# Shaping a minibinder against a thioredoxin-like protein

How does a small helical protein grip a site made mostly of loops, where greasy side chains lie among charges and backbone groups that need hydrogen-bond partners? This is the problem posed by a thioredoxin-like fold domain-containing protein from Betaproteobacteria.

Target sequence: MALDASVMRAQAKPMVVLYSQAECSWCEEARHYLVPMSTAPASRDHALFRQVNIDSEVTLTDFGGVRTTHRAFARARKVRLTPTVVLYDADGKQLGEAIVGMRLPDFYGQYIINAIEAARSTLKPH

Starting binder, 64 residues: VDDDERAQLRLQRRQYAAGIAGLSAREQLAAIERHLRDHRRIFPQYYAVLAAFFREDLERLRAQ

Here is the predicted structure of the unmutated complex.
């Protein structure tokens, strides 16, 4: 997260965080939308894409450079349900409303795209 | 279910209901019933609370 923050500031990019957990079929479905977005030329440069596992004690470094765990990171941000998608700025401030849960297949991808566009507009006023 | 979980479930219901509002009443009813059925299987610990939040939507849609 902290290393990503410098790139995010330099390029005015939001971070898209997928909150996931083990044994979550809807989380697998969410990745089917998000992984292609993170690699496709049309979208990969619009945001950084990361995943937080709310049930994991694996360490991570937060936006402020503080070492924590995936579980603690999610809990501090009150994310308890998965899949949840949240967009952040380089300071770790939430951009827009969290996208909680799964949607009908035709709608979920568009919710994510719209959230990214709104977040980018916030970060790039021009 | 604690307050943080409840708050997210309330948000989930609101967002889901808004996202399907353009569908016919029959399609909205089917979508919500499927979503709740899947939720009971995937996250049984949250099912009762989420179903309670959808109760008014279901009543309204079933009356149509």
């Amino acid at each position: 997260m902290a290393l990503d923050a410098s790139v995010m500031r330099a390029q005015a990019k939001p971070m898209v965080v997928l909150y996931s957990q083990a044994e979550c079929s809807w989380c697998e479905e969410a990745r089917h939308y998000l992984v292609p977005m993170s690699t496709a030329p049309a979208s990969r440069d619009h945001a950084l894409f990361r995943q937080v596992n709310i049930d994991s004690e694996v360490t991570l470094t937060d936006f402020g450079g503080v070492r924590t765990t995936h579980r603690a990171f999610a809990r501090a941000r009150k994310v308890r349900l998965t899949p949840t998608v949240v967009l952040y700025d380089a300071d770790g401030k939430q951009l827009g409303e969290a996208i909680v849960g799964m949607r009908l297949p035709d709608f979920y991808g568009q919710y994510i795209i719209n959230a990214i566009e709104a977040a980018r507009s916030t970060l790039k006023p021009h | 279910v604690d307050d943080d979980e409840r708050a997210q479930l309330r948000l989930q219901r609101r967002q889901y209901a808004a996202g399907i509002a353009g569908l016919s009443a029959r399609e909205q009813l089917a979508a919500i019933e499927r979503h709740l059925r899947d939720h009971r299987r995937i996250f049984p610990q949250y099912y009762a609370v989420l179903a309670a939040f959808f109760r008014e939507d279901l009543e309204r849609l079933r009356a149509q």

The binder's first helix runs along the target's Lys78 to Leu81 and Glu97 to Leu104 stretches, while its second helix meets target Trp26. All structures and binding changes here are computed predictions, not measurements. Each mutant is made from the working design, the best so far, and compared with it.

## Asp4 to Asn, Leu11 to Phe, Arg14 to Lys

How would these first-helix replacements change engagement with the target? They greatly weaken predicted engagement. Beforehand, Asp4 rests against target Lys78, Leu11 against target Glu97 and Val100, and Arg14 forms a salt bridge with that glutamate. The mutant has no reliable pose, so which contact fails is unknown.

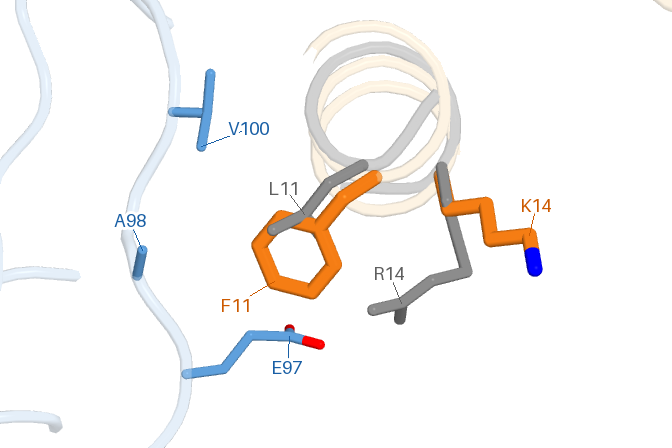
Leu11 to Phe and Arg14 to Lys are overlaid on the earlier pose, with old side chains gray, new ones orange, and target Glu97, Ala98 and Val100 blue. These views use one predicted model apiece and draw its polar contacts as dashes; the discussion ignores those that don't recur across predictions.

## Tyr16 to Phe, Leu23 to Met, Tyr47 to His

Are these replacements harmful or helpful to the complex? Helpful, by prediction, and all three enter the working design. Phe16 keeps the tyrosine's contact with target Arg103, suggesting the hydroxyl is dispensable. Loop residue Met23 settles against target Leu104, which leucine only grazes, while position 47 in the third helix has no lasting contact either way. Binder Phe43 loses target Trp26. Better coverage of Leu104 may explain the gain, though no replacement is tested alone.

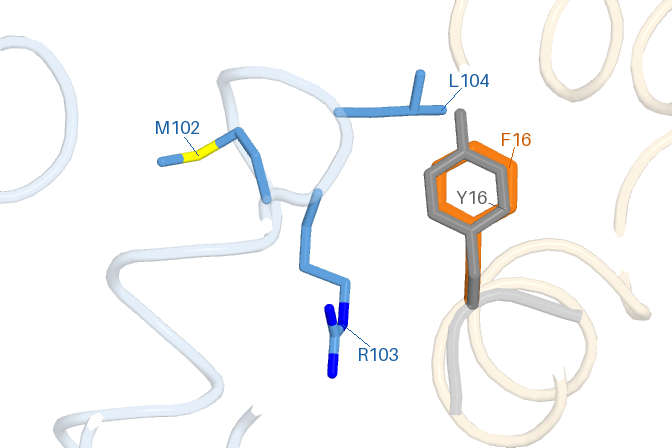
Tyr16 to Phe is shown with target Met102, Arg103 and Leu104.

## His35 to Ile, Arg41 to Asn

With these second-helix replacements, would you call the binder stronger or weaker? Weaker, as modelled. Ile35 still touches target Trp26, but Asn41 gives up a faint contact with target Ser25. Elsewhere, binder Leu11 and Gln15 lose contacts with target Glu97, and Phe43 with target Thr82, suggesting a disturbance that spreads across the interface.

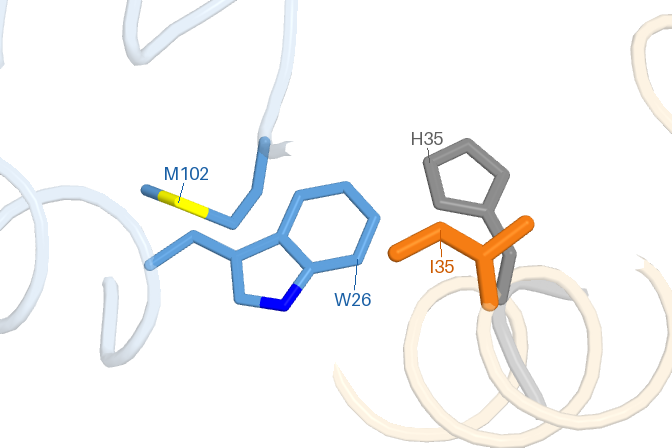
His35 to Ile is shown with target Trp26 and Met102.

## Leu9 to Phe, Leu11 to Tyr, Tyr46 to Phe

Suppose these replacements are present: does the binder become poorer? Yes, it is predicted to be much poorer. In the working design, Leu9 and Tyr46 lean on target Leu81, and Leu11 on target Glu97 and Val100. Rings may be too bulky for the leucine positions, but there is no dependable pose to confirm this.

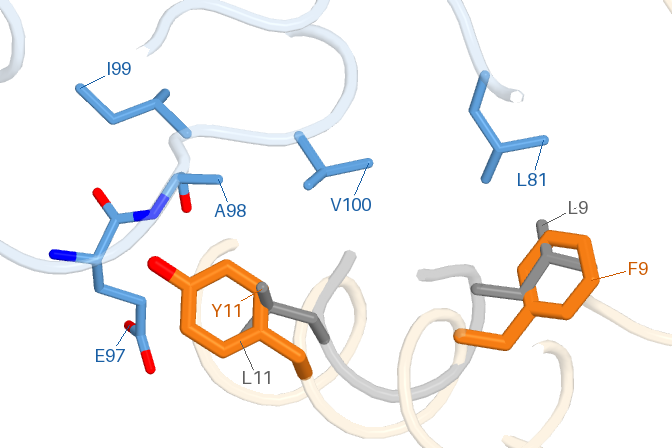
Leu11 to Tyr and Leu9 to Phe are overlaid on the earlier pose beside target Leu81, Glu97 and Val100.

## Phe16 to Asp, His35 to Leu, Asp38 to Trp

Does this mutant hold the target more tightly? Seemingly not; its predicted grip loosens sharply. It removes the ring lying against target Arg103 and alters two neighbours of target Trp26. Aspartate could in principle pair with arginine, but it offers little packing surface, and the mutant's placement is too uncertain to reveal any pairing.

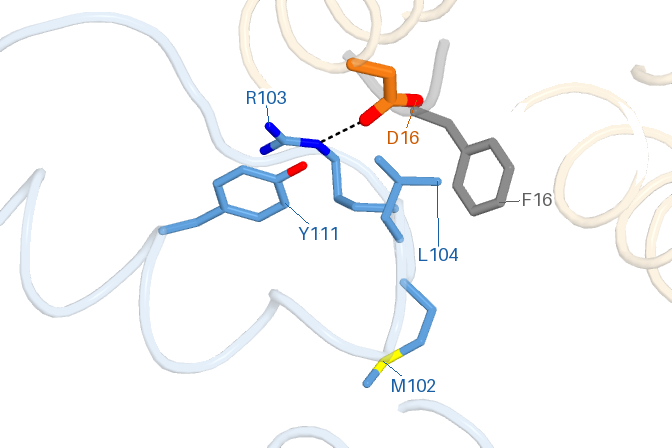
Phe16 to Asp is shown with target Met102, Arg103, Leu104 and Tyr111.

## Glu5 to Asp, Gln12 to Leu

What does this first-helix pair do to engagement? It weakens modelled engagement severely, leaving no trustworthy pose. Glu5 forms a salt bridge with target Arg80, which the shorter aspartate may struggle to reach. Gln12 lies against target Val100 and Gly101, where branched leucine may fit poorly. Either could be responsible.

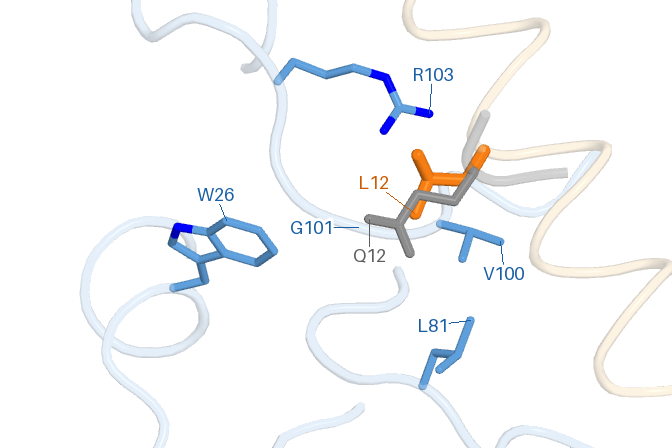
Gln12 to Leu is shown with target Trp26, Leu81, Val100 and Gly101.

## Leu9 to Phe, Phe16 to Leu, Asp38 to Trp

Do these replacements help or harm the complex? They do it great harm in the prediction. The original residues touch target Leu81, Arg103 and Trp26, respectively. Larger side chains at 9 and 38 might crowd their partners, although the new contacts cannot be established.

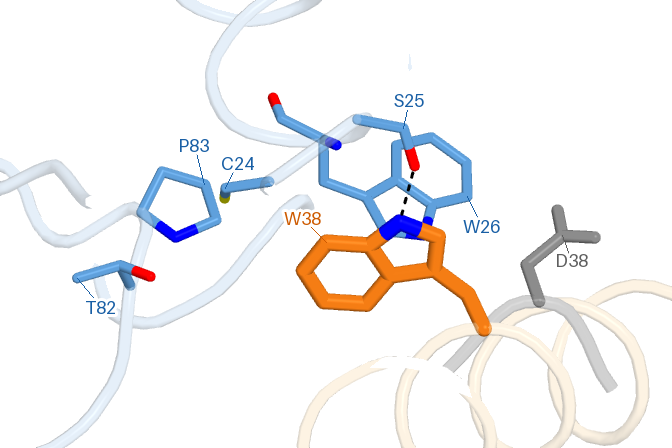
Asp38 to Trp is shown with target Cys24, Ser25 and Trp26.

## Arg14 to Gln, Met23 to Gln, Ala31 to Met

Is the result a stronger or weaker binder? Far weaker, as computed. Gln14 loses the salt bridge to target Glu97, Gln23 leaves target Leu104, and binder Phe16 comes off target Arg103. Met31 now reaches Leu104 from the second helix, but this hydrophobic contact apparently cannot offset the losses.

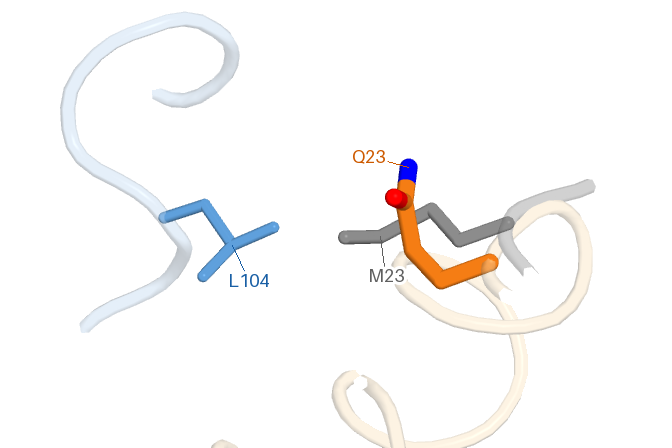
Met23 to Gln is shown with target Leu104.

## Asp4 to Asn, His35 to Phe, Asp38 to Asn

Would these replacements make a poorer binder? Yes, a much poorer one is predicted, with no settled pose. Asp4 normally sits against target Lys78, and His35 and Asp38 against target Trp26. Neutralizing Asp4 may reduce attraction to the lysine, but the changes beside the tryptophan could matter as much.

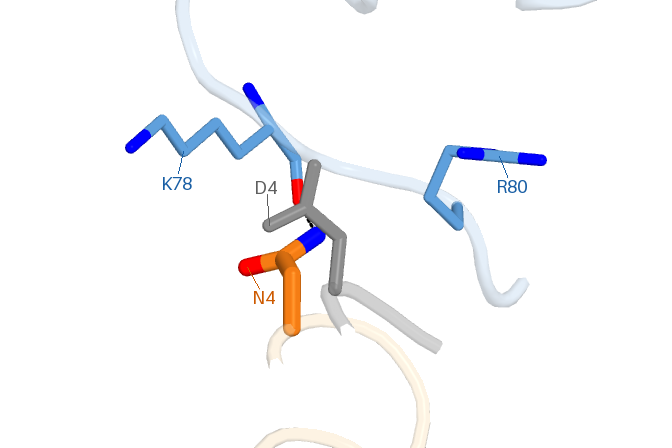
Asp4 to Asn is shown with target Lys78 and Arg80.

## Leu11 to Ile, Ile20 to Ala, Ile42 to Thr

Is this mutant's hold any tighter? Seemingly not; its modelled grip loosens. Ile11 keeps target Val100 but loses Glu97, and the small Ala20 no longer reaches target Leu104. Thr42 trades contact with target Trp26 for a hydrogen bond to Ser25. Although binder Phe16 picks up Leu104, the lost packing seems to outweigh the gains.

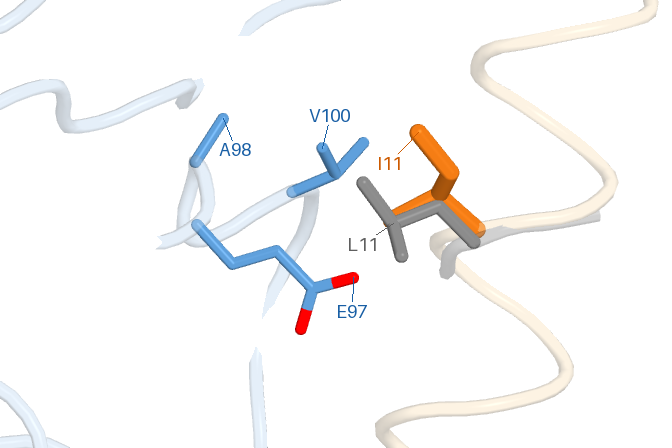
Leu11 to Ile is shown with target Glu97, Ala98 and Val100.

## Asp4 to Asn, Gln15 to Arg, His35 to Lys

How does engagement respond to these replacements? It falls steeply in the prediction, and the binder cannot be placed reliably. Gln15 hydrogen-bonds to target Glu97, Arg103 and the backbone of Ala98 and Val100. Its amide both donates and accepts hydrogen bonds, whereas arginine's side chain only donates. All three replacements also make the binder more positive, which may suit this lysine- and arginine-bearing site poorly.

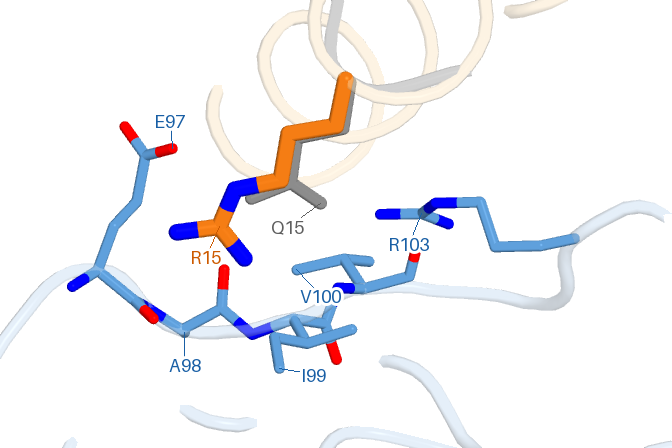
Gln15 to Arg is overlaid on the earlier pose beside target Glu97, Ala98, Val100 and Arg103.

## Asp4 to Pro, Arg14 to Met

Is this pair helpful or harmful? Very harmful, as modelled. Methionine cannot reproduce Arg14's salt bridge to target Glu97, and proline removes the charge beside target Lys78 while constraining the backbone. Without a credible pose, both remain possible explanations.

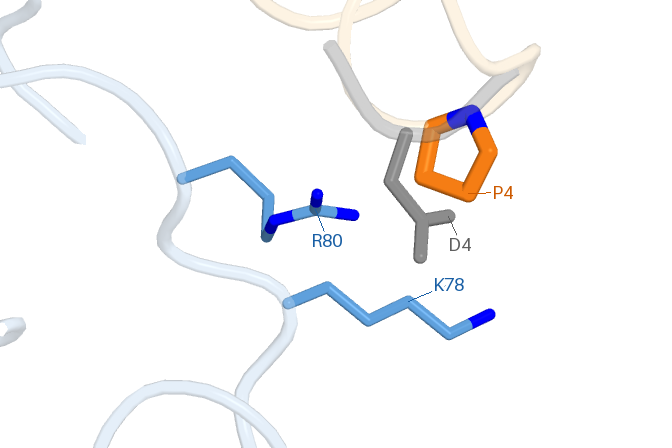
Asp4 to Pro is overlaid on the earlier pose beside target Lys78 and Arg80.

## Asp4 to Ser, Met23 to Ser

Would two serines give a stronger or weaker binder? Much weaker, by prediction. The new contacts are uncertain, but small, neutral serine offers neither Asp4's charge near target Lys78 nor Met23's hydrophobic reach toward target Leu104.

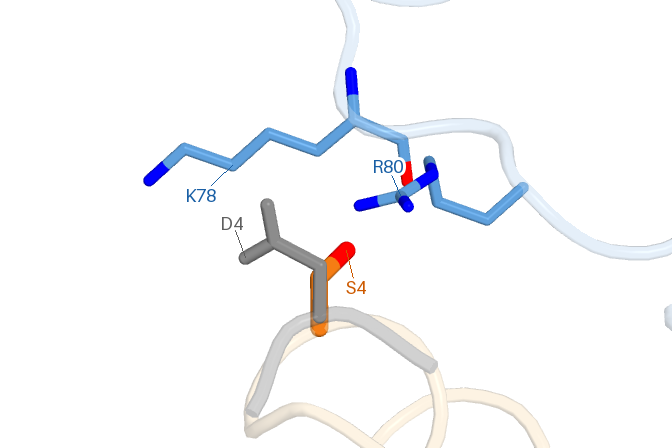
Asp4 to Ser is shown with target Lys78 and Arg80.

## Leu11 to His, Ile42 to Gln, Phe43 to Lys

Suppose these three positions turn polar: is the binder poorer? Yes, far poorer in the model. His11 and Gln42 keep their predecessors' contacts and add hydrogen bonds to the target's Ala98 backbone and Ser25, respectively. Loop residue Lys43 touches target Trp26 and bonds to Thr82, replacing the ring's fit against target Gln21, Cys24 and Thr82. Binder Phe16 gains target Leu104, but Gln12 loses target Gly101, and Gln15 its bonds to target Glu97 and Arg103. The new bonds may not repay these losses and the cost of taking polar groups out of water.

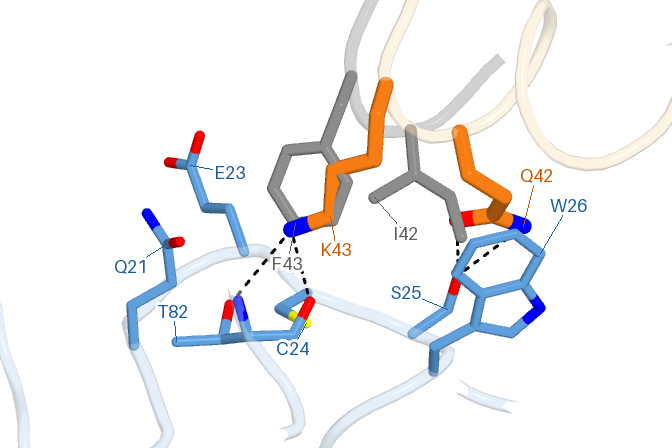
Phe43 to Lys and Ile42 to Gln are shown with target Gln21, Cys24, Ser25, Trp26 and Thr82.

## Glu5 to Asp, Arg14 to Gln

Does this mutant cling more tightly? Apparently not; its computed grip loosens greatly and its pose is unresolved. Shortening Glu5 and neutralizing Arg14 plausibly undermines their salt bridges to target Arg80 and Glu97.

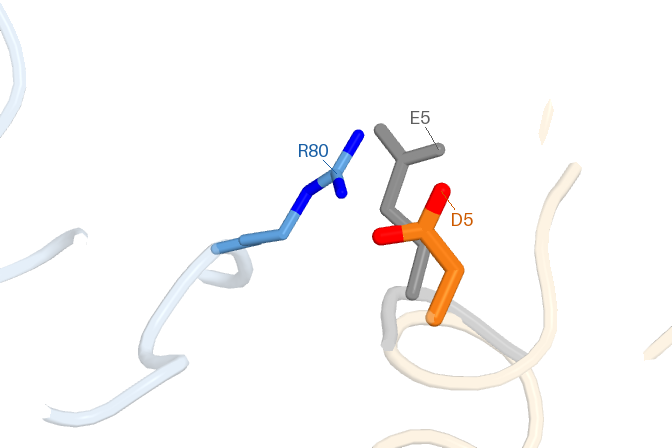
Glu5 to Asp is shown with target Arg80.

## Ala31 to Ser, Asp38 to Glu

How would this second-helix pair change engagement? It strengthens predicted engagement, and both replacements are kept. Ser31, like alanine, only brushes target Leu104. Glu38 stays against target Trp26 and adds a hydrogen bond to it. Its longer reach is a plausible cause, though the serine's contribution cannot be separated.

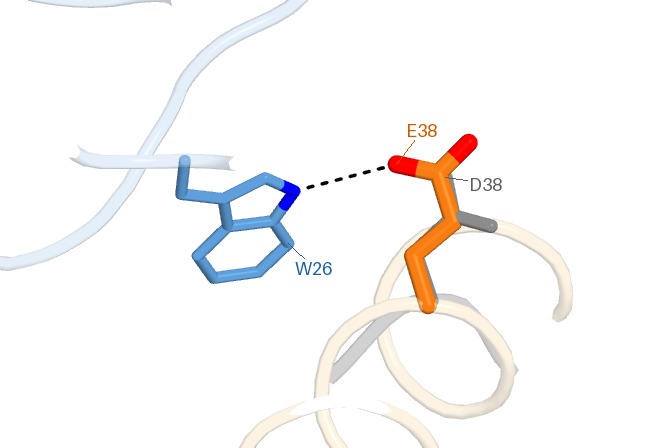
Asp38 to Glu is shown with target Trp26.

## What does this target want from a binder?

The best design carries Tyr16 to Phe, Leu23 to Met, Ala31 to Ser, Asp38 to Glu and Tyr47 to His, and is predicted to bind far better than the start.

Its sequence: VDDDERAQLRLQRRQFAAGIAGMSAREQLASIERHLREHRRIFPQYHAVLAAFFREDLERLRAQ

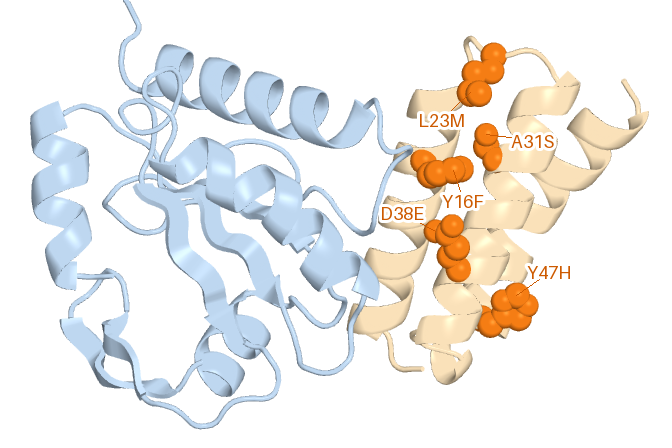
The final complex shows the target in pale blue and the binder in pale orange, with side chains that differ from the start as orange spheres.

Along the binder's first helix and the loop before it, the predictions favor matched charges: Asp2 and Glu5 for target Arg80, Asp4 beside target Lys78, and Arg14 for target Glu97. They also favor keeping the amides of Gln8 and Gln15, which bond to the target's backbone, and Gln12 against target Val100 and Gly101.

The favored packing puts binder Leu9 and Tyr46 on target Leu81, Leu11 on target Val100, and hydrophobic Phe16, Ile20 and Met23 around target Leu104. Target Trp26 is met by binder His35, His39, Ile42 and a hydrogen-bonding Glu38, with the binder's Phe43 ring nearby.

Because every mutant combines replacements, lessons about single positions remain inferences. Still, the predictions argue against shortening or neutralizing salt-bridge partners, putting rings at 9, 11 or 38, and trading hydrophobic contacts for small or polar side chains, even when new hydrogen bonds appear.